Scientist: The binder covers a surface on L-threonylcarbamoyladenylate synthase, from the Bacteroidota/Chlorobiota group, where the N-terminal helix lies beside a later stretch of helices and loops.

The target sequence, possibly one domain of the enzyme, is MKEEIVAEAIKVLKNSGTILYPTDTIWGIGCDALDEVAVRNIYTIKYRDITKSMLILVDSIEMLANYVEEVPAMALKLIDASTRPLTIIYPKPKKIAKNLIAADNTIGIRVTRDEFCKSLIKEFGRPIVSTSANLSGQNPPLGYFDVSNEIKMAVDYIVPLRLDELSKARSSDVVRVLKNGEIEIIR

The starting 63-residue minibinder is NRALFYLLEILFIIMQKIYKAYRKLNDSGTPEDFKKNFKRFLQLMEQFEEQYEKVIKEYKKSQ

The two are predicted to dock like this:
């Protein structure tokens, strides 16, 4: 069943589609992070301000290294030491959809530990956009049941896993890596 | 069985999408529009079939 679900999600991602899926934090809306059309569709679904960047998930440090110019030693230390979901904002992203890149030429990336997300990303071979599955201005969902019908109708595929689980984690910690290797804590 | 209930909800969501896709197919104004709309309709029918199998599998587990 899980392998079939991953294959179905990948078919959707390869066809510029959007998915509603569980993560190591909150239920999210995702798409191929290299696909500008799919990224734009997520902004439309959420009524999200196009100036507000969204983060991407990778399955490993190896994948991370392909999508930023440099992974500083301090970032590697934070990833290794962290016990909670962690998003790091990196300068100088490469190869990702241009409409994901913030005005200051940065991108937020999480190396996810969620087993479903890791399986999906590994099999897909590319980063996946992750943004909370709520309309802009509303609270992040407490679980699948709390995702609005508007979002459920708008996405191209709903991943039918962990449907009866409550959100177990708060939103991720967020830090920024500065040019000199220093860390700025965002939240 | 909450899992079964939510799998059923997804099935009904796909049914609603199929109904919308059928209406759009019926309103196609050109052969080009018809071909595009029919492809979308078939994709949704495929999603319905796959989701139906998940519902049946979960139902059998709950017996």
């Amino acid at each position: 069943m899980k392998e079939e679900i991953v294959a179905e999600a990948i078919k959707v991602l390869k066809n510029s589609g959007t998915i509603l899926y569980p993560t190591d934090t909150i239920w999210g809306i995702g798409c191929d992070a290299l696909d500008e059309v799919a990224v734009r569709n997520i902004y439309t679904i959420k009524y999200r301000d196009i100036t507000k960047s969204m983060l991407i998930l990778v399955d490993s440090i190896e994948m991370l290294a392909n999508y930023v110019e440099e992974v500083p030693a301090m970032a590697l230390k934070l990833i290794d030491a962290s016990t909670r979901p962690l998003t790091i904002i990196y300068p100088k992203p490469k190869k990702i959809a241009k409409n994901l890149i913030a005005a200051d030429n940065t991108i937020g990336i999480r190396v996810t530990r969620d087993e479903f997300c890791k399986s999906l990303i590994k099999e897909f071979g590319r980063p996946i956009v992750s943004t909370s599955a709520n309309l802009s201005g509303q609270n992040p969902p407490l679980g699948y049941f709390d995702v609005s019908n508007e979002i459920k109708m708008a996405v191209d595929y709903i991943v039918p896993l962990r449907l009866d689980e409550l959100s177990k984690a708060r939103s991720s910690d967020v830090v920024r890596v500065l040019k000199n290797g220093e860390i700025e804590i965002i939240r | 069985n909450r899992a079964l209930f939510y799998l059923l909800e997804i099935l009904f969501i796909i049914m609603q999408k199929i109904y919308k896709a059928y209406r759009k197919l019926n309103d196609s104004g050109t052969p080009e529009d018809f071909k595009k709309n029919f492809k979308r309709f078939l994709q949704l029918m495929e999603q319905f079939e796959e989701q139906y199998e998940k519902v049946i599998k979960e139902y059998k587990k709950s017996q």

How do they meet?

Colleague: The binder's first helix covers target Tyr144, Phe145, Lys152, Met153 and the loop through Ile158 to Asp164. Its second helix runs past target Met1, Ile5, Glu8 and Lys11. These structures and binding effects, however plausible, are computed rather than measured.

Scientist: Take Glu50Leu with Glu53Lys. Binder Glu50 rests against target Glu8, while Glu53 has no steady partner. Is this mutant predicted to attach better than the start?

Colleague: Yes, it is, and it becomes the baseline. Leu50 lies against target Glu4, Ile5 and Glu8, and Lys53 grazes Met1. Replacing a repulsive charge with a nonpolar surface probably helps, despite binder Lys54 losing its salt bridge to Glu8, but the two changes aren't separated.

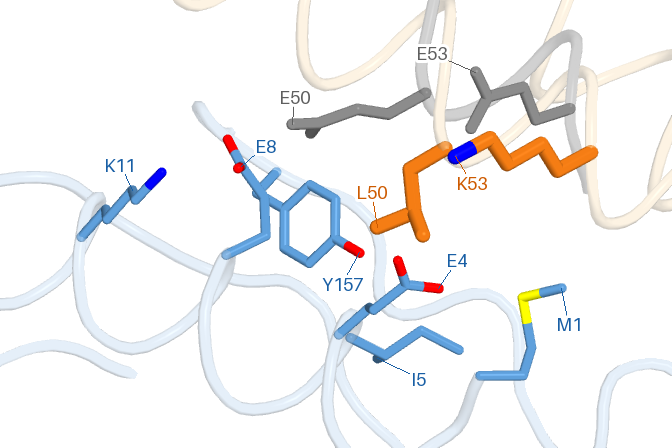
Glu50Leu and Glu53Lys near target Met1, Glu4, Ile5 and Glu8, with old side chains gray, new ones orange and target residues blue. Dashes in these pictures mark polar contacts in a single prediction; the text follows the consensus of the predictions, so the two can differ.

Scientist: Binder Leu50 covers that patch, and Gln51 touches target Pro160. What is the expected affinity change for Leu50Arg with Gln51Ile?

Colleague: A large decrease, so the baseline stays. Ile51 still touches Pro160. Arg50 forms a salt bridge with target Glu8, but gives up Glu4 and Ile5 and approaches the like charge of Lys11. The bridge may be poor compensation for lost packing, though Ile51 could share the blame.

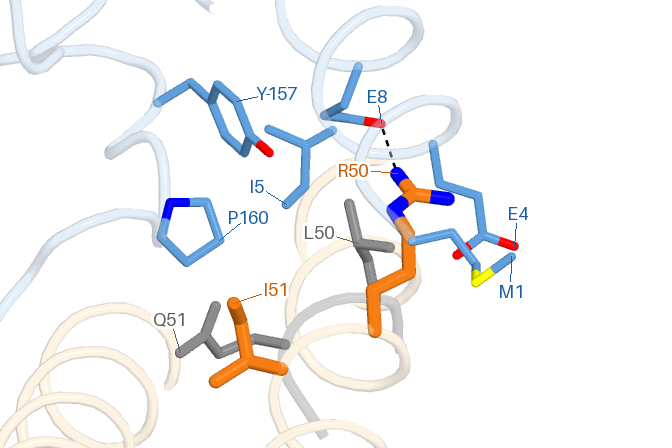
Leu50Arg and Gln51Ile near target Glu4, Ile5, Glu8 and Pro160.

Scientist: Binder Gln47 lies against target Glu8 and Tyr157 and hydrogen-bonds to the Asp156 backbone. Does Gln47Pro leave predicted binding unchanged?

Colleague: No, it goes down, and we keep Gln47. Pro47 makes no lasting contact, binder Arg40 loses its salt bridge to Asp156, and binder Lys17 loses its bond to the Lys152 backbone. Proline cannot donate a hydrogen bond and probably strains the helix too.

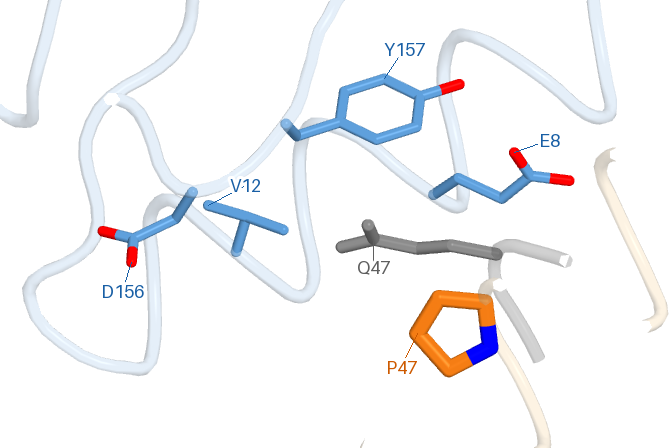
Gln47Pro near target Glu8, Asp156 and Tyr157.

Scientist: Consider Ile10Lys with Gln47Met. Binder Ile10 nestles among target Tyr144, Ile158, Pro160 and Leu163, and Gln47 has that backbone bond. Does the modelled binder attach better?

Colleague: No, far less well, and the pair is dropped. No reliable placement emerges, so I can't describe new contacts. A charge in a hydrophobic patch could be costly, as could losing glutamine's hydrogen bond.

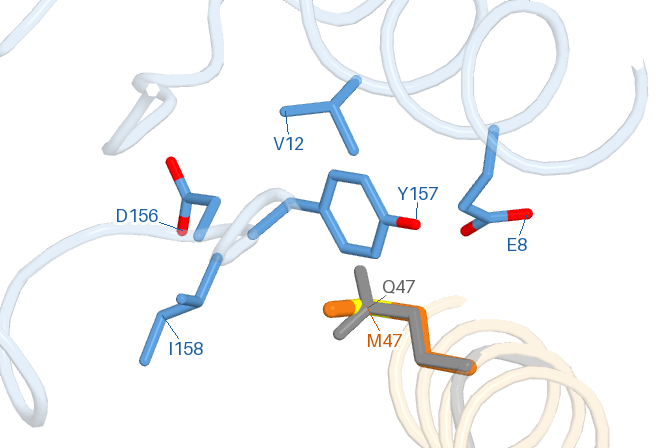
Gln47Met laid onto the earlier design's pose, near target Glu8, Asp156 and Tyr157.

Scientist: Binder Ala3 only brushes target Asp164. Lys17 hydrogen-bonds to the backbone of target Lys152 and Val155 and leans on Met153. What is expected for affinity with Ala3Leu and Lys17Glu?

Colleague: A large decrease, leaving the baseline as it is. The binder's position becomes uncertain. Lysine can donate hydrogen bonds to backbone carbonyls, whereas glutamate would tend to repel them. That makes Lys17Glu my suspect, though it isn't isolated.

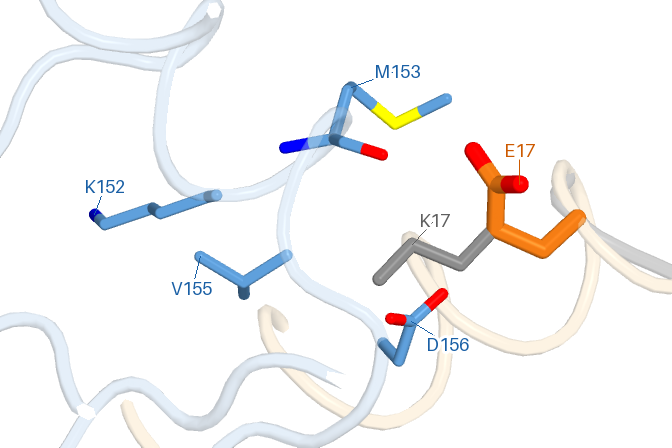
Lys17Glu laid onto the earlier design's pose, near target Lys152, Met153 and Val155.

Scientist: Binder Ile10 sits in its hydrophobic patch, while Glu46 pairs with target Lys11 but lies close to Glu8. Do Ile10Val and Glu46Ser leave computed binding unchanged?

Colleague: No, it goes up, and both enter the baseline. Val10 keeps Tyr144, Ile158 and Leu163, and Ser46 hydrogen-bonds to Glu8. Binder Lys39 also gains a hydrogen bond to target Asn15. Trading repulsion for a hydrogen bond may outweigh the lost salt bridge, but valine might contribute too.

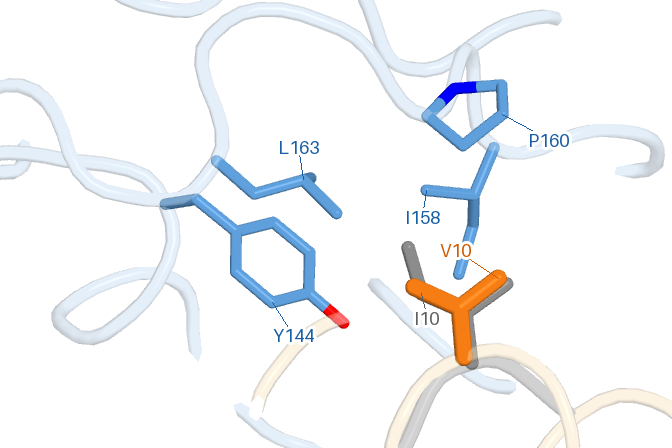
Ile10Val among target Tyr144, Ile158, Pro160 and Leu163.

Scientist: Binder Arg40 holds target Asp156 through a salt bridge and a backbone hydrogen bond, and Gln51 touches Pro160. With Arg40Thr and Gln51Arg, is attachment predicted to improve?

Colleague: No, it is predicted to be much weaker, so neither stays. There is no dependable pose to inspect. Threonine is short and uncharged, so it presumably cannot replace arginine at Asp156, and Arg51 may fit poorly beside the proline.

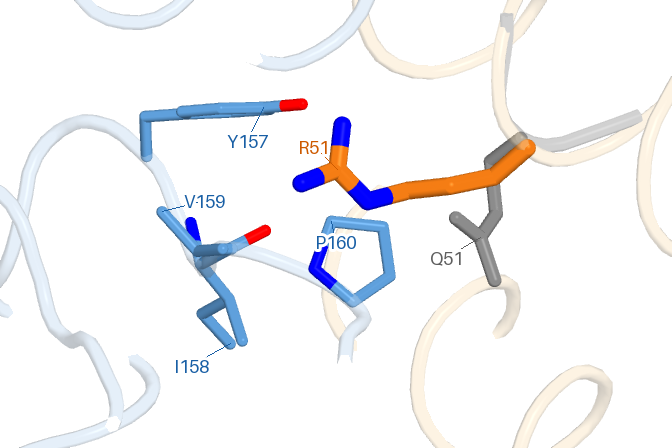
Gln51Arg laid onto the earlier design's pose, near target Tyr157, Ile158 and Pro160.

Scientist: Neither Phe5 nor Lys60 of the binder touches the target consistently. What affinity change is expected from Phe5Arg with Lys60Glu?

Colleague: An increase, and this mutant is the new baseline. Neither new residue makes a steady contact, although binder Lys20 now rests on target Met153. The contacts don't really explain the gain.

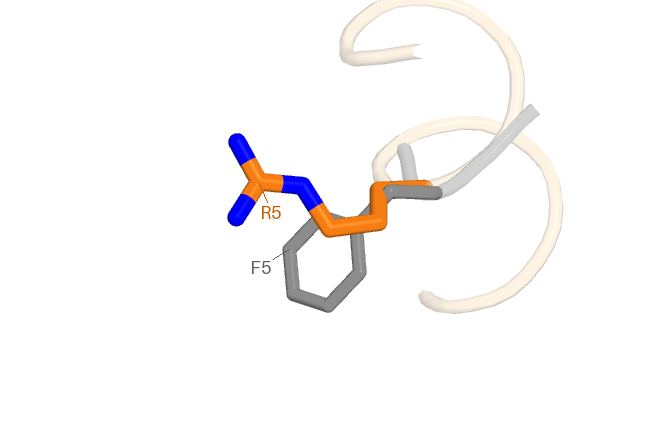
Phe5Arg, with no target residue close enough to be drawn.

Scientist: Binder Val10 touches target Tyr144, Ile158 and Leu163, and Ile13 touches Lys152 and Ile158. Is predicted binding the same after Val10Lys with Ile13Phe?

Colleague: No, it falls steeply, and the baseline holds. The complex has no trustworthy arrangement. Both mutants carrying Lys10 fare badly, which suggests this patch rejects charge, but each has a second change. Here phenylalanine could also be too bulky.

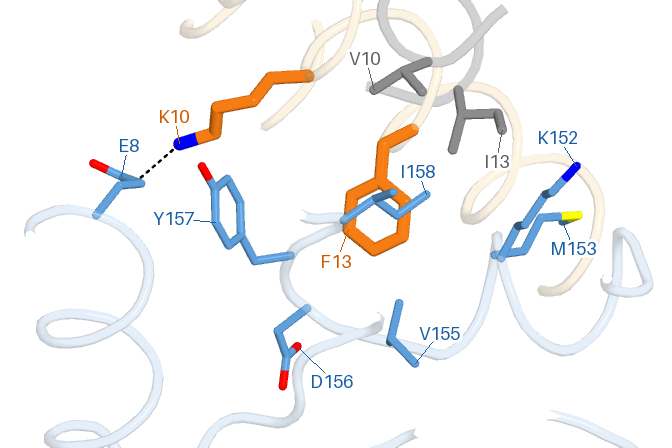
Ile13Phe and Val10Lys, with target Lys152, Met153 and Ile158 among the residues drawn.

Scientist: Binder Lys54 lies against target Ile5 and Pro160. Is Lys54Ile predicted to attach better?

Colleague: Yes, and it joins the baseline. Ile54 sits against target Met1 and Ile5. The lysine had already lost its salt bridge, so a hydrophobic side chain probably suits these nonpolar neighbours better.

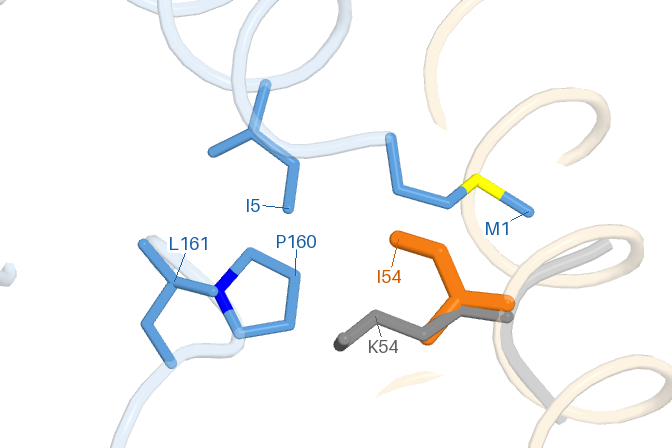
Lys54Ile near target Met1, Ile5 and Pro160.

Scientist: Binder Tyr6 spans target Tyr144, Phe145, Leu163 and Asp164. What is the expected affinity change for Tyr6Trp?

Colleague: None to speak of, so Tyr6 stays. Trp6 reaches the same residues, while binder Val10 slips off Tyr144 and Ser46 loses its bond to Glu8. The larger ring seems to fit without adding anything.

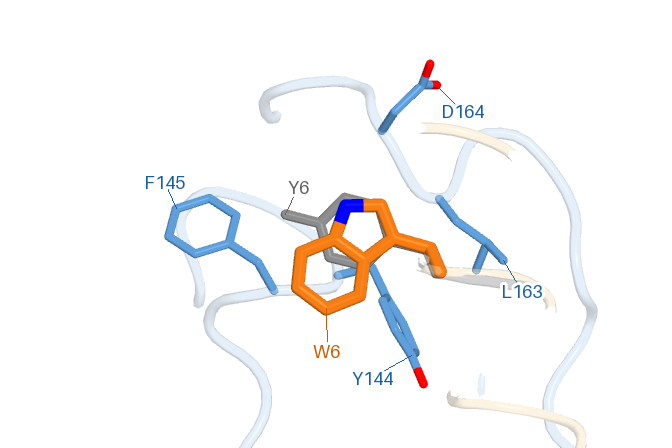
Tyr6Trp against target Tyr144, Phe145, Leu163 and Asp164.

Scientist: Binder Ile54 contacts target Met1 and Ile5. Does Ile54Leu leave modelled binding unchanged?

Colleague: Yes, essentially, and we retain isoleucine. Leu54 keeps both partners and adds Pro160, while binder Gln47 loses a hydrogen bond to target Glu8. Nonpolar character seems to matter more here than branching.

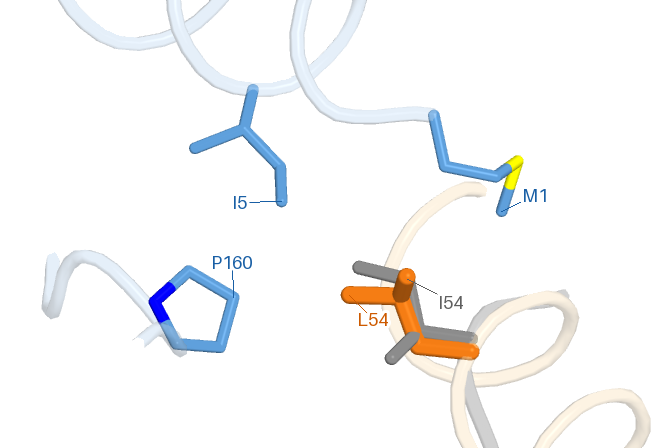
Ile54Leu near target Met1, Ile5 and Pro160.

Scientist: Binder Ala3 skims target Asp164, and Lys20 now only skims Met153. Do Ala3Ser and Lys20Ile improve predicted attachment?

Colleague: No, it is about as before, and neither is kept. Both new residues remain in glancing contact with the same partners, probably too near the edge to matter much.

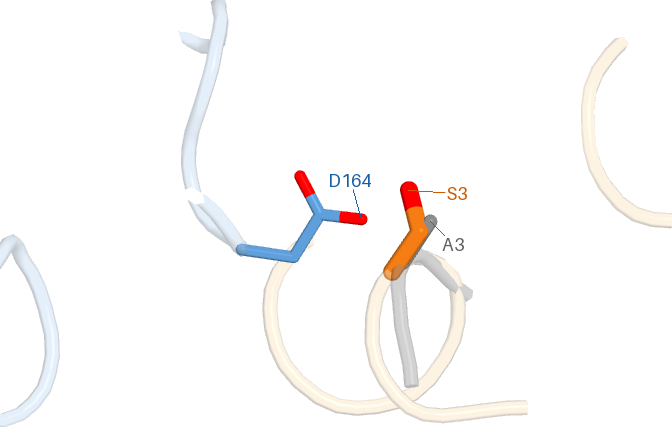
Ala3Ser beside target Asp164.

Scientist: Binder Gln16 rests on target Met153. What should we expect for affinity with Gln16Glu?

Colleague: No real change is predicted, so the baseline stands. Glu16 rests on Met153 too. The contact probably uses the carbon stretch that both side chains share.

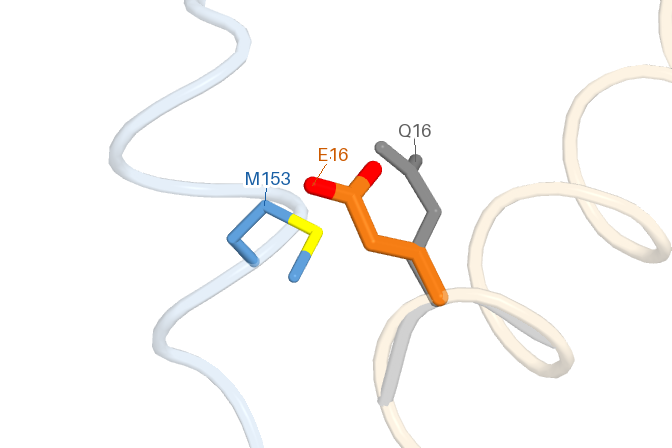
Gln16Glu beside target Met153.

Scientist: Binder Ile13 lies on target Lys152 and Ile158, and Arg40 grips Asp156. Do Ile13Glu and Arg40His leave computed binding unchanged?

Colleague: No, it drops sharply, and both are discarded. Glu13 hydrogen-bonds to target Tyr144 and still touches Lys152, but leaves Ile158. His40 has no stable partner, and binder Lys39 and Gln47 lose their bonds to Asn15 and Glu8. Lost hydrophobic contact and the lost salt bridge could each be responsible.

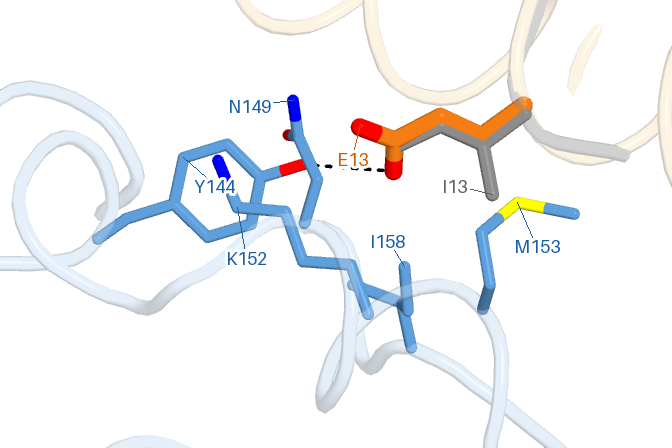
Ile13Glu near target Tyr144, Lys152 and Ile158.

Scientist: Binder Lys17 bonds to the backbone of target Lys152 and Val155, alongside Met153. With Lys17Phe alone, is the binder predicted to attach better?

Colleague: No, far less well, so lysine stays. The prediction cannot settle on a placement, and this time a single change accounts for it. Neither phenylalanine nor the earlier glutamate can donate those hydrogen bonds, which points to the lysine's amino group as an anchor.

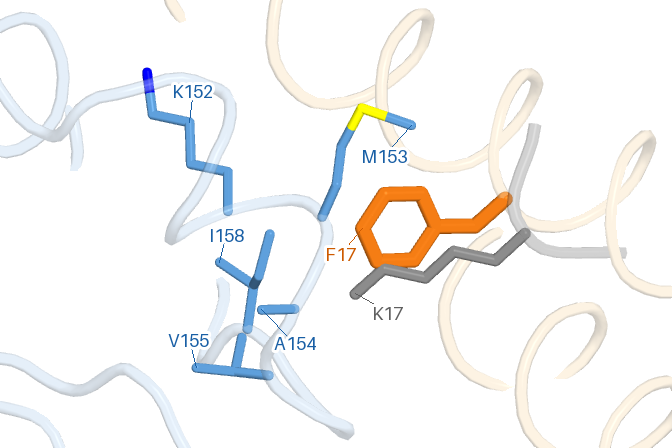
Lys17Phe laid onto the earlier design's pose, near target Lys152, Met153 and Val155.

Scientist: Binder Tyr6 covers target Tyr144, Phe145, Leu163 and Asp164, and Lys39 hydrogen-bonds to Asn15. What affinity change is expected for Tyr6Leu with Lys39Ser?

Colleague: Hardly any, and the baseline remains. Leu6 keeps all but Phe145, Ser39 lets go of the target, and binder Glu9 and Val10 no longer pack against Tyr144. Apparently neither the aromatic ring nor the Asn15 bond is essential.

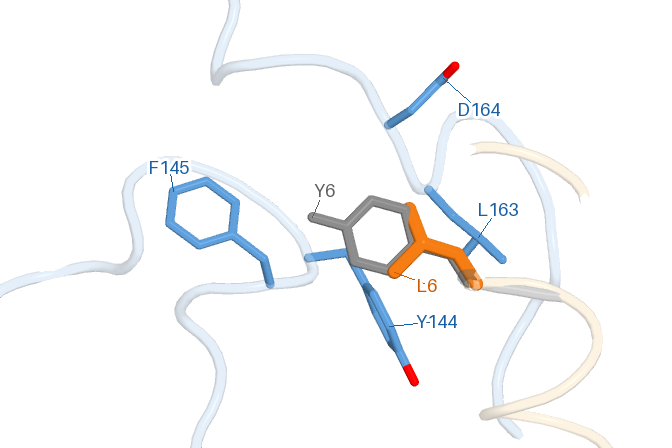
Tyr6Leu near target Tyr144, Phe145, Leu163 and Asp164.

Scientist: Binder Arg40 engages both the side chain and backbone of target Asp156, while Lys53 brushes Met1 and Glu4. Do Arg40Lys and Lys53Ser leave predicted binding unchanged?

Colleague: Yes, about unchanged, so they aren't adopted. Lys40 keeps the salt bridge without the backbone bond, and Ser53 grazes Met1. Since the mutants with threonine or histidine at 40 fare far worse, positive charge may be what counts, although both carry other changes.

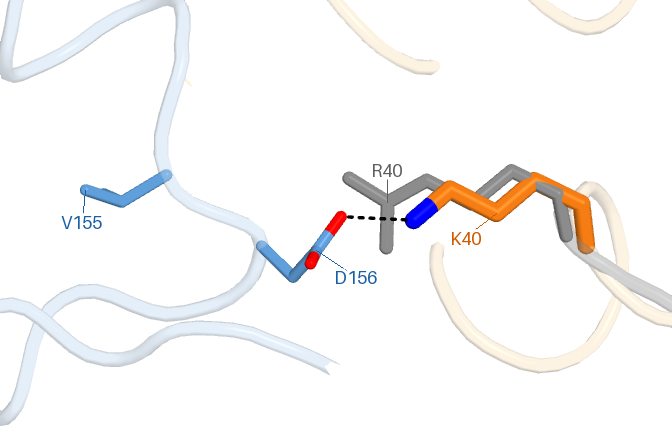
Arg40Lys near target Val155 and Asp156.

Scientist: Which design comes out best overall?

Colleague: The baseline carrying Phe5Arg, Ile10Val, Glu46Ser, Glu50Leu, Glu53Lys, Lys54Ile and Lys60Glu. It is predicted to bind far better than the start, with a confidently modelled interface.

Its sequence is NRALRYLLEVLFIIMQKIYKAYRKLNDSGTPEDFKKNFKRFLQLMSQFELQYKIVIKEYEKSQ

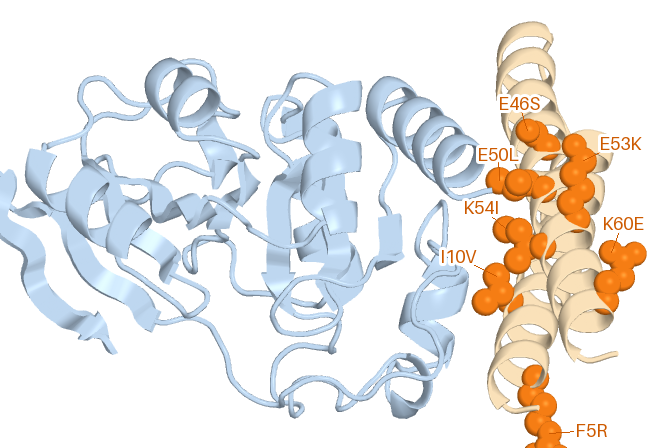
The whole final complex, with the target pale blue, the binder pale orange and side chains that differ from the start as orange spheres.

Scientist: So what does this target want from a binder?

Colleague: The predictions favor hydrogen-bond donors facing the target's exposed backbone: binder Lys17 at Lys152 and Val155, and Gln47 at Asp156. They also appear to favor arginine or lysine at binder position 40, opposite Asp156.

Around those anchors they favor nonpolar side chains: valine or isoleucine at 10 and isoleucine at 13 over target Ile158, leucine at 50 over Ile5, and isoleucine or leucine at 54 over Met1 and Ile5. Position 6 accepts tyrosine, tryptophan or leucine, and serine at 46 can bond to target Glu8. Positions 3, 16, 20, 39 and 53 look tolerant.

They argue against replacing Lys17 and against proline at 47. Less firmly, because those changes come in pairs, they disfavor acidic residues beside target Glu8, charges at binder positions 10, 13 and 50, and losing the positive charge at 40.